Substitutions in a nanobody directed at CcmA

The target was the cell shape determination protein CcmA from Candidatus Glassbacteria.

Target sequence: MFNKKHRIVIDSINSVLGESTHLDGKLVFAGTMRIDGKVDGEIFSEKKSGVLNTLIIGEKASISGDIHADTVINSGQICGNIFAASRVAINDPGSLIGDVETAELTVEEGVIFNGKCIMLRQ

Starting nanobody, numbered sequentially: QVQLQESGGGLVQAGGSLRLSCAGSGRTSSISNMAWFRQAPGKEREFVSSIALEGGFEVYRDSVKGRFTIARDNAANAVYLQMNSLKPEDTAVYYCAARKSRGTDYYWGQGTQVTVSS

Folding the sequences together gives this model.
């Protein structure tokens, strides 16, 4: 996941959904979660004071549904809307078909982003 | 298909408080996110706050953090915006908005006027 010059340093991961996993339903997480498998459903983060919820989506991951977090770092395939309070990054070879609501959006060159962006600041 | 009705707007002195309410009706079962936007005269509509209907994840624009609180009544498909320490720059028409899971557009309410005088 962190193979590009825009590498993000992740100090710890609280939860992992491995690449052999297929979840059909609702996922609720807290802290930092990495997804390498397939999710068909909604992803929600648990809001707690002082806790930042980061979702990291690996290159082989596939998400079909909406995502709610503080930060979403996407290197996989997402079909759905992203509601991220702080930041969304779409890194190669990631793709997004859907809208983004976030304070900061970064999109690497050559990725697919097909949707609208609503900036939460300014 | 989804109807939203805001209430609770009005005139208030700077430093005062207001509580906005938004009730949803119609086909509300697939709504995944509800939000407040606002529009001052001559300005673009801007995001204020949102809440995810599962997990309760709240988002706020920076200028209202610590002053505004969004809340949801899951049974009623309703959202509230508690606005404290109001400033004249908070003067705007406030719109309730709802988005269905994987939806491409918001459903919008009619808006409620909030006026904050010095």
């Amino acid at each position: 996941m962190f193979n590009k010059k825009h590498r993000i340093v992740i100090d710890s991961i609280n939860s992992v959904l491995g690449e052999s996993t297929h979840l059909d339903g609702k996922l609720v997480f807290a802290g930092t979660m990495r997804i390498d498998g397939k999710v068909d459903g909604e992803i929600f983060s648990e809001k707690k004071s002082g806790v930042l919820n980061t979702l990291i989506i690996g290159e082989k991951a596939s998400i079909s549904g909406d995502i709610h977090a503080d930060t979403v770092i996407n290197s996989g395939q997402i079909c759905g809307n992203i509601f991220a309070a702080s930041r969304v990054a779409i890194n190669d070879p990631g793709s997004l078909i859907g809208d983004v609501e976030t304070a900061e959006l970064t999109v690497e060159e050559g990725v697919i982003f097909n949707g609208k962006c609503i900036m939460l600041r300014q | 298909q989804v109807q939203l009705q805001e209430s609770g707007g009005g005139l208030v002195q700077a430093g005062g408080s207001l509580r906005l309410s938004c009730a949803g009706s119609g086909r509300t079962s697939s709504i995944s996110n509800m939000a407040w936007f606002r529009q001052a005269p001559g300005k673009e509509r801007e995001f204020v706050s949102s809440i995810a209907l599962e997990g309760g994840f709240e988002v706020y624009r920076d200028s209202v953090k610590g002053r505004f609180t969004i809340a949801r009544d899951n049974a009623a498909n309703a959202v509230y915006l508690q606005m404290n320490s109001l400033k004249p720059e908070d003067t705007a028409v406030y719109y309730c908005a709802a988005r269905k899971s994987r939806g491409t557009d918001y459903y919008w309410g009619q808006g409620t006027q909030v006026t904050v005088s010095s």

All structures and outcomes here were computational predictions, and none was checked by experiment.

Step 1. Alanine 52 to proline (CDR2) and tyrosine 106 to arginine (CDR3) gave a large predicted loss of affinity. Ala52 had rested against target Phe44 and His68, and Tyr106 had hydrogen-bonded to target Glu101. The variant could not be placed reliably on the target. Proline may have strained CDR2, but the two effects were inseparable. The starting sequence remained the working design.

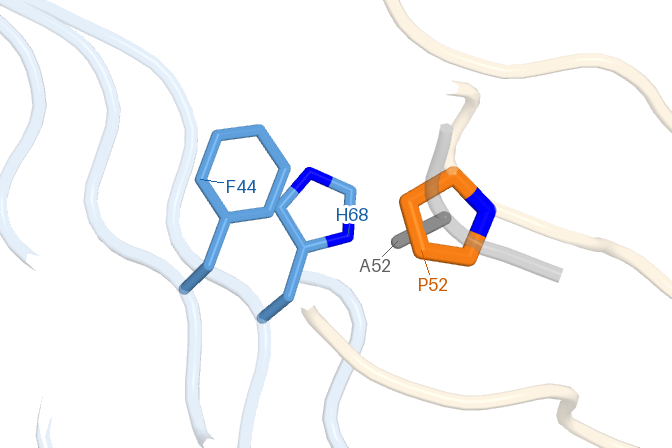
Alanine 52 to proline beside target Phe44 and His68, with the old side chain gray, the new one orange and target residues blue. In every panel, a dashed line is a polar contact in that particular model; the description keeps to bonds found in a majority of the models.

Step 2. Serine 101 to proline and aspartate 105 to tyrosine, both in CDR3, were expected to improve binding. Ser101 had hydrogen-bonded to target Glu42, whereas proline lay against it. Asp105 had only grazed target Lys116, and tyrosine found no lasting partner. Binder Asn33 gained a hydrogen bond to target His68. Proline may have steadied the loop, though neither substitution could be credited alone. Both entered the working design.

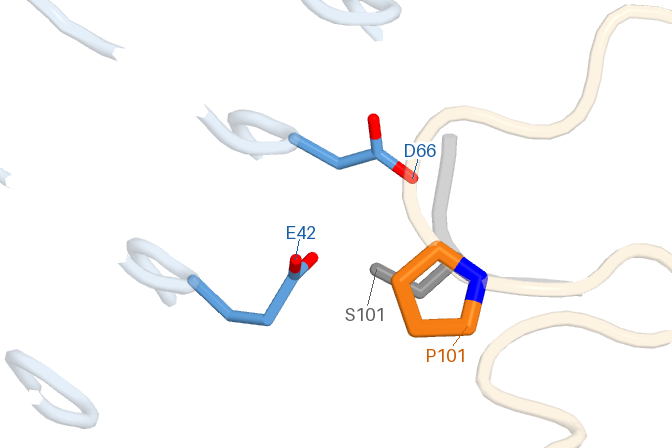
Serine 101 to proline, with target Glu42 and Asp66.

Step 3. For phenylalanine 57 to glutamate (CDR2) and arginine 99 to phenylalanine (CDR3), predicted affinity fell far below that of the working design. Phe57 had covered target His68, Ala69, Asp70 and Ala85, and Arg99 had formed a salt bridge with target Asp99. No credible complex emerged. Burying a carboxylate near target Asp70 and removing the salt bridge were both plausible costs. Neither substitution was kept.

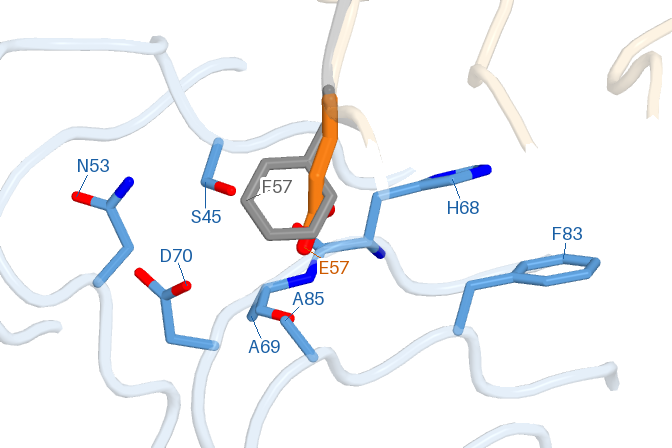
Phenylalanine 57 to glutamate, overlaid on the earlier pose, with target His68, Ala69, Asp70 and Ala85.

Step 4. In this binder, arginine 102 to isoleucine and glycine 103 to lysine, both in CDR3, were predicted to hinder binding. Position 102 still touched target Gly65 and kept its backbone hydrogen bond to Asp66, while position 103 kept its own to target Asn81. Binder Asn33 lost its hydrogen bond to target His68, but Arg99 gained one to Asn81. These contacts did not clearly explain the decline, and the pair was dropped.

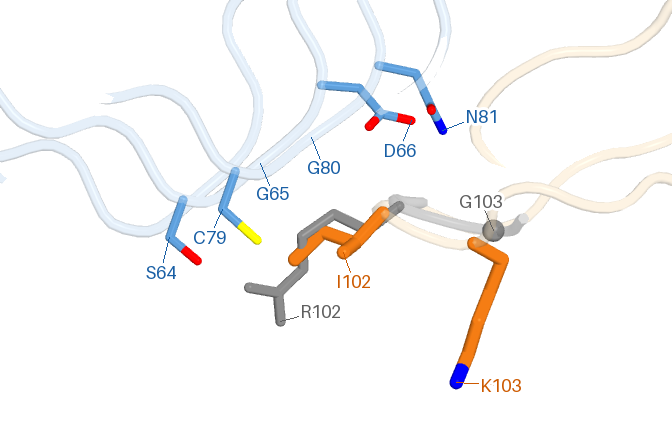
Arginine 102 to isoleucine and glycine 103 to lysine, with target Gly65, Asp66 and Asn81.

Step 5. When asparagine 33 to tryptophan (CDR1) and tyrosine 106 to histidine were tried, modelled binding dropped sharply. Asn33 had hydrogen-bonded to target His68 and touched Phe83, while Tyr106 had bonded to target Glu101. The variant had no dependable binding geometry. A broad, rigid indole may have fitted poorly between His68 and Phe83. The working design was unchanged.

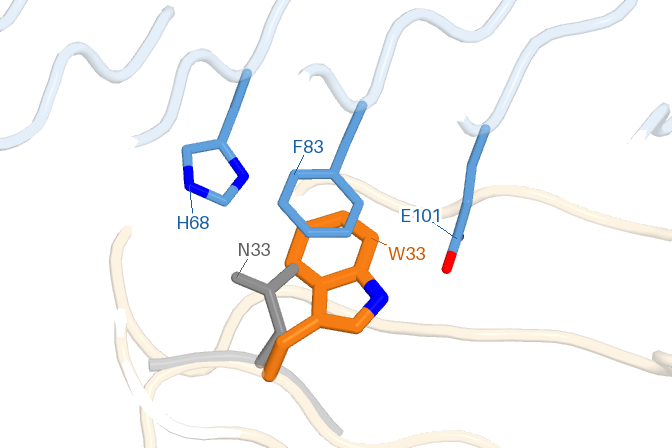
Asparagine 33 to tryptophan, with target His68, Phe83 and Glu101.

Step 6. For arginine 99 to serine with tyrosine 106 to phenylalanine, the prediction was a large loss of affinity. Serine lacked the reach and charge to pair with target Asp99, and phenylalanine lacked the hydroxyl that had bonded to target Glu101. The complex was left uncertain. As in step 3, loss of the salt bridge was a possible cause, and both substitutions were discarded.

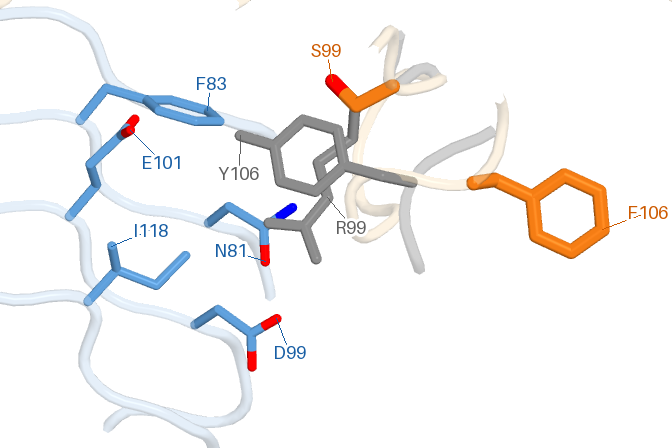
Arginine 99 to serine and tyrosine 106 to phenylalanine, with target Asp99 and Glu101.

Step 7. Proline 101 to serine and arginine 102 to glycine were expected to weaken binding greatly. Pro101 had lain against target Glu42, and Arg102 against Gly65, with a backbone bond to Asp66. No trustworthy placement was found. Serine had been tolerated in the starting design, so glycine seemed the likelier cause, perhaps by loosening the loop. Neither was retained.

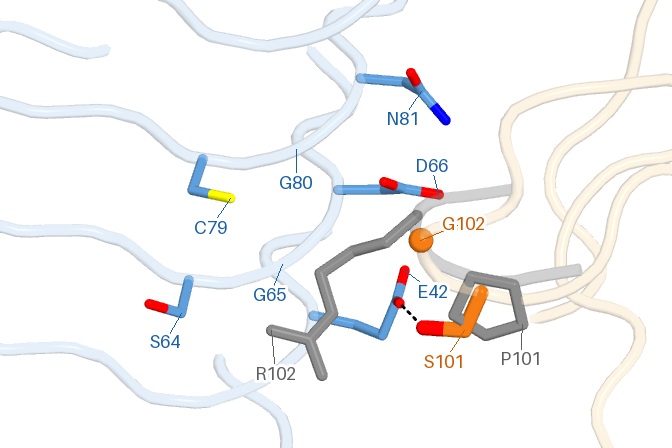
Arginine 102 to glycine and proline 101 to serine, with target Glu42, Gly65 and Asp66.

Step 8. With asparagine 33 to serine and arginine 99 to histidine, predicted affinity declined steeply from the working design. Ser33 lost the bond to target His68 and only brushed Phe83. His99 leaned on target Asn81 and Phe83 but made no salt bridge with Asp99. Binder Ser50 and Tyr105 replaced Tyr106 as partners of target Glu101, and binder Thr104 lost its backbone bond to target Lys116. Both new side chains were probably too short for their predecessors' roles, and the pair was set aside.

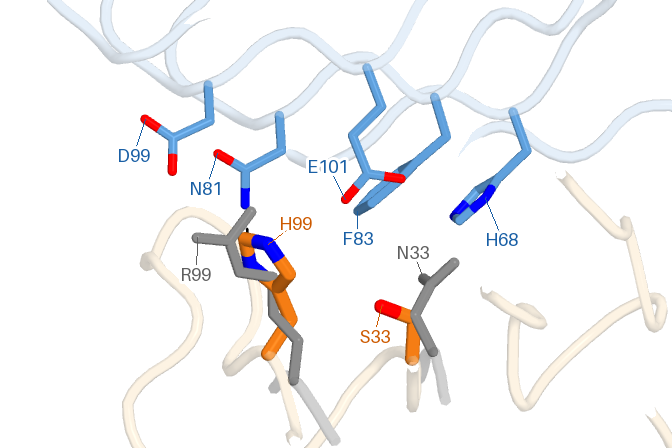
Arginine 99 to histidine and asparagine 33 to serine, with target His68, Asn81, Phe83 and Asp99.

Step 9. For this nanobody, arginine 99 to lysine and arginine 102 to proline were computed to hinder binding severely. Lysine preserved the charge that had paired with target Asp99, though not the forked guanidinium group. Proline, lacking an amide hydrogen, may have disturbed the backbone bonding to target Asp66. No convincing complex formed, so lysine could not be judged separately. The working design stood.

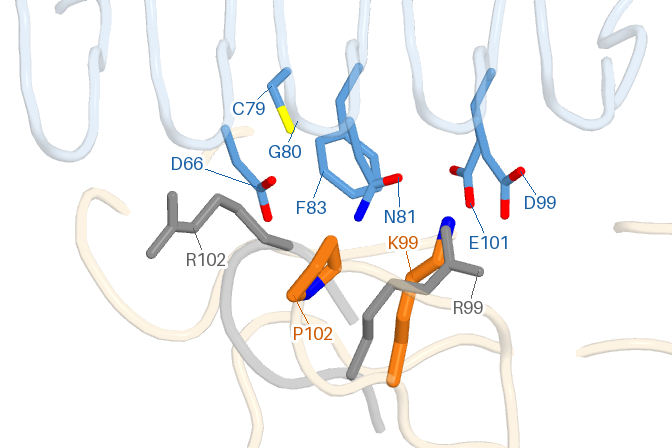
Arginine 99 to lysine and arginine 102 to proline, with target Asp66, Asn81 and Asp99.

Step 10. On trying asparagine 33 to tyrosine and arginine 102 to phenylalanine, modelled binding fell markedly. Aromatic rings replaced polar side chains beside target His68 and Phe83, and beside target Gly65 and Asp66, respectively. The binder's position became unresolved. Either site may have accommodated a rigid ring poorly, and neither substitution was adopted.

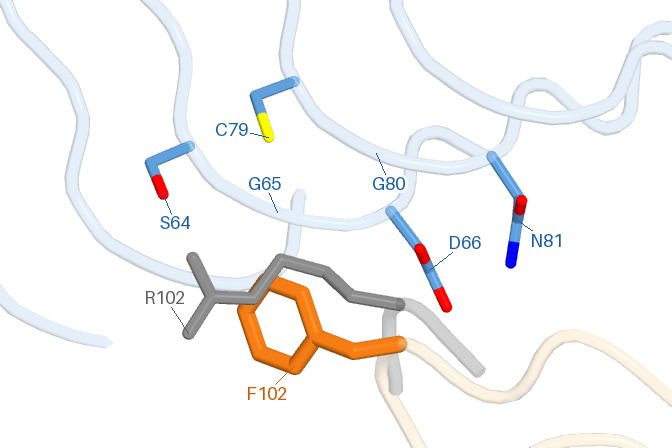
Arginine 102 to phenylalanine, with target Ser64, Gly65 and Asp66.

Step 11. Phenylalanine 57 to methionine and tyrosine 106 to alanine produced a large predicted gain of affinity. Met57 kept contact with target His68, Ala69 and Ala85, left Asp70, and reached Phe83 and Ala84. Ala106 had no consistent partner, but binder Ser50 and Tyr105 now hydrogen-bonded to target Glu101, and binder Asp62 met target Leu120. Binder Ala52 and Val59 lost contact with target Phe44 and Ala85, respectively. Flexible methionine may have suited the largely nonpolar patch, or alanine may have made room around Glu101. Both joined the working design, showing that the Tyr106 bond was dispensable.

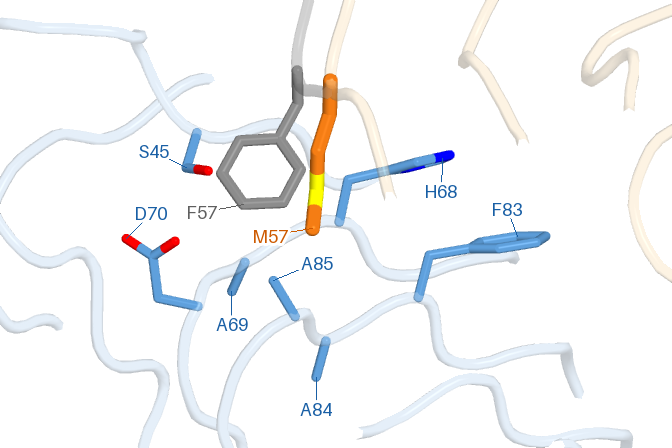
Phenylalanine 57 to methionine, with target His68, Ala69, Phe83, Ala84 and Ala85.

Step 12. Glycine 103 to leucine and tyrosine 105 to valine were expected to weaken binding substantially. Leu103 preserved the backbone bond to target Asn81, but Val105 lost tyrosine's hydrogen bond and packing with target Glu101. Binder Ser50 also released Glu101, and Asn33 left target His68 and Phe83. New contacts with target Phe44 and Lys47 apparently did not compensate, and the pair was rejected.

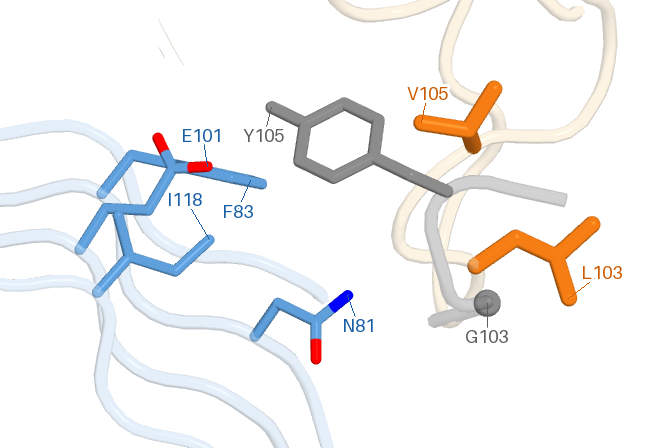
Tyrosine 105 to valine and glycine 103 to leucine, with target Asn81 and Glu101.

Step 13. For serine 32 to aspartate (CDR1) and arginine 102 to histidine, predicted affinity lay far below the working design's. Ser32 had just reached target Asp66, the backbone partner of Arg102. The variant gave no reliable arrangement. Adding a negative charge and removing a positive one near this aspartate may have been unfavorable. Neither change was carried forward.

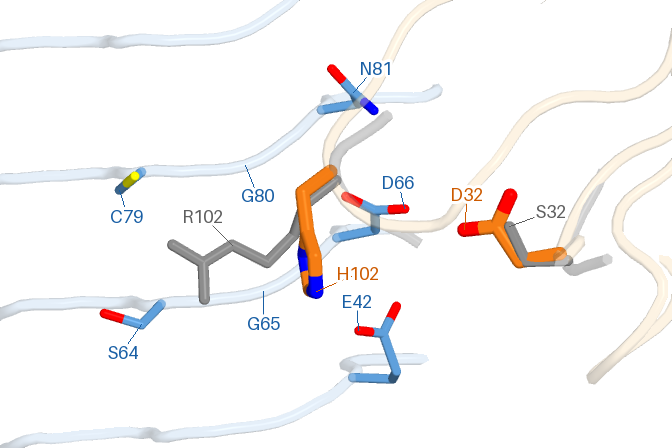
Arginine 102 to histidine and serine 32 to aspartate, overlaid on the earlier pose, with target Ser64, Gly65 and Asp66.

Step 14. In this binder, asparagine 33 to arginine and methionine 57 to phenylalanine were predicted to help binding. Arg33 gave up the hydrogen bond to target His68 but still lay against Phe83, where a long, flexible cation could suit the aromatic face. The restored Phe57 touched only target His68 and Ala69, fewer partners than methionine had, so the contacts did not readily explain the gain. Both entered the working design.

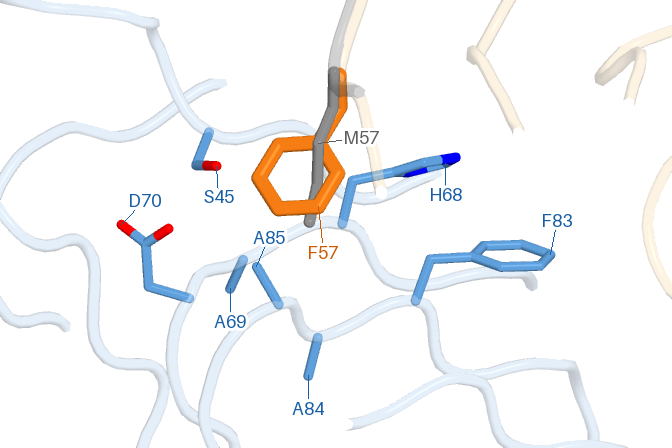
Methionine 57 to phenylalanine, with target His68, Ala69, Phe83 and Ala85.

Step 15. When serine 50 to arginine and phenylalanine 57 to arginine, both in CDR2, were tried, modelled binding dropped heavily. Ser50 had hydrogen-bonded to target Glu101, and Phe57 had rested on target His68 and Ala69. No well-defined complex resulted. Arginine may have been too large at 50, despite its complementary charge, or too polar at 57. The working design was retained.

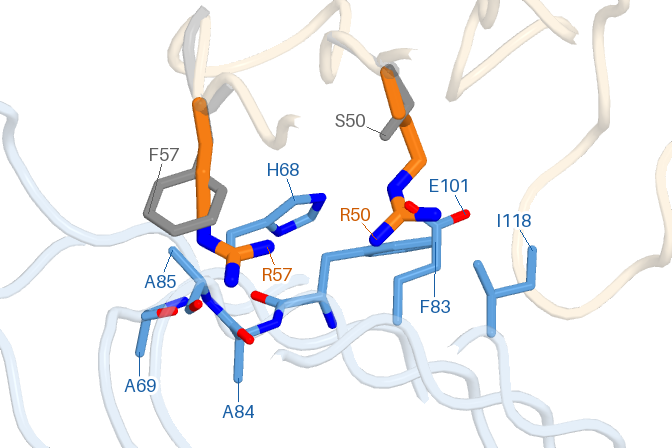
Phenylalanine 57 to arginine and serine 50 to arginine, overlaid on the earlier pose, with target His68, Ala69 and Glu101.

Step 16. Lysine 100 to glycine and tyrosine 105 to phenylalanine, both in CDR3, led to a large predicted loss of affinity. Lys100 had only skirted target Asp66, whereas Tyr105 had lain against and hydrogen-bonded to target Glu101. The variant could not be positioned with confidence. The missing hydroxyl, a slacker loop, or both could have been responsible, and neither substitution was kept.

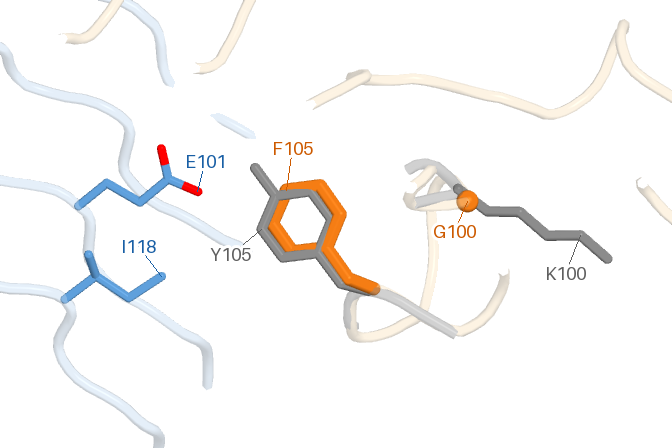
Tyrosine 105 to phenylalanine and lysine 100 to glycine, overlaid on the earlier pose, with target Glu101 and Ile118.

The best design was that of step 14, which differed from the start by Arg33, Pro101, Tyr105 and Ala106. Its interface was confidently modelled, and its predicted binding was far better than the starting design's.

Final sequence: QVQLQESGGGLVQAGGSLRLSCAGSGRTSSISRMAWFRQAPGKEREFVSSIALEGGFEVYRDSVKGRFTIARDNAANAVYLQMNSLKPEDTAVYYCAARKPRGTYAYWGQGTQVTVSS

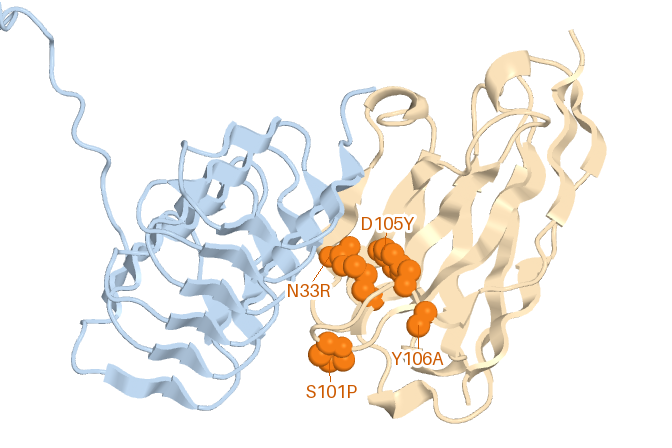
The final complex, with the target pale blue, the binder pale orange and side chains differing from the start as orange spheres.

Overall, the predictions favored a binder that met the target's acidic strand residues with cations and hydroxyls. Binder Arg99 bridged target Asp99 and Glu101, while Ser50 and Tyr105 hydrogen-bonded to Glu101. Binder Arg102 and Gly103 held target Asp66 and Asn81 through the backbone, with Arg102 also bonding to Ser64. The favored designs had arginine or asparagine at 33 against target Phe83, a nonpolar phenylalanine or methionine at 57 over target His68 and Ala69, proline at 101 and alanine at 106. Binder Phe37, Phe47 and Val59 covered the hydrophobic patch at target Ile118 and Leu120, and binder Glu54, Glu58 and Asp62 paired with target Lys26, Lys47 and Arg121, respectively, although none of these positions was varied.

Because substitutions always came in pairs, individual effects remained inferences. With that limit, the predictions argued against replacing binder Arg99, Arg102, Gly103 or Tyr105, against aromatic rings or serine at 33, and against a charge at 57.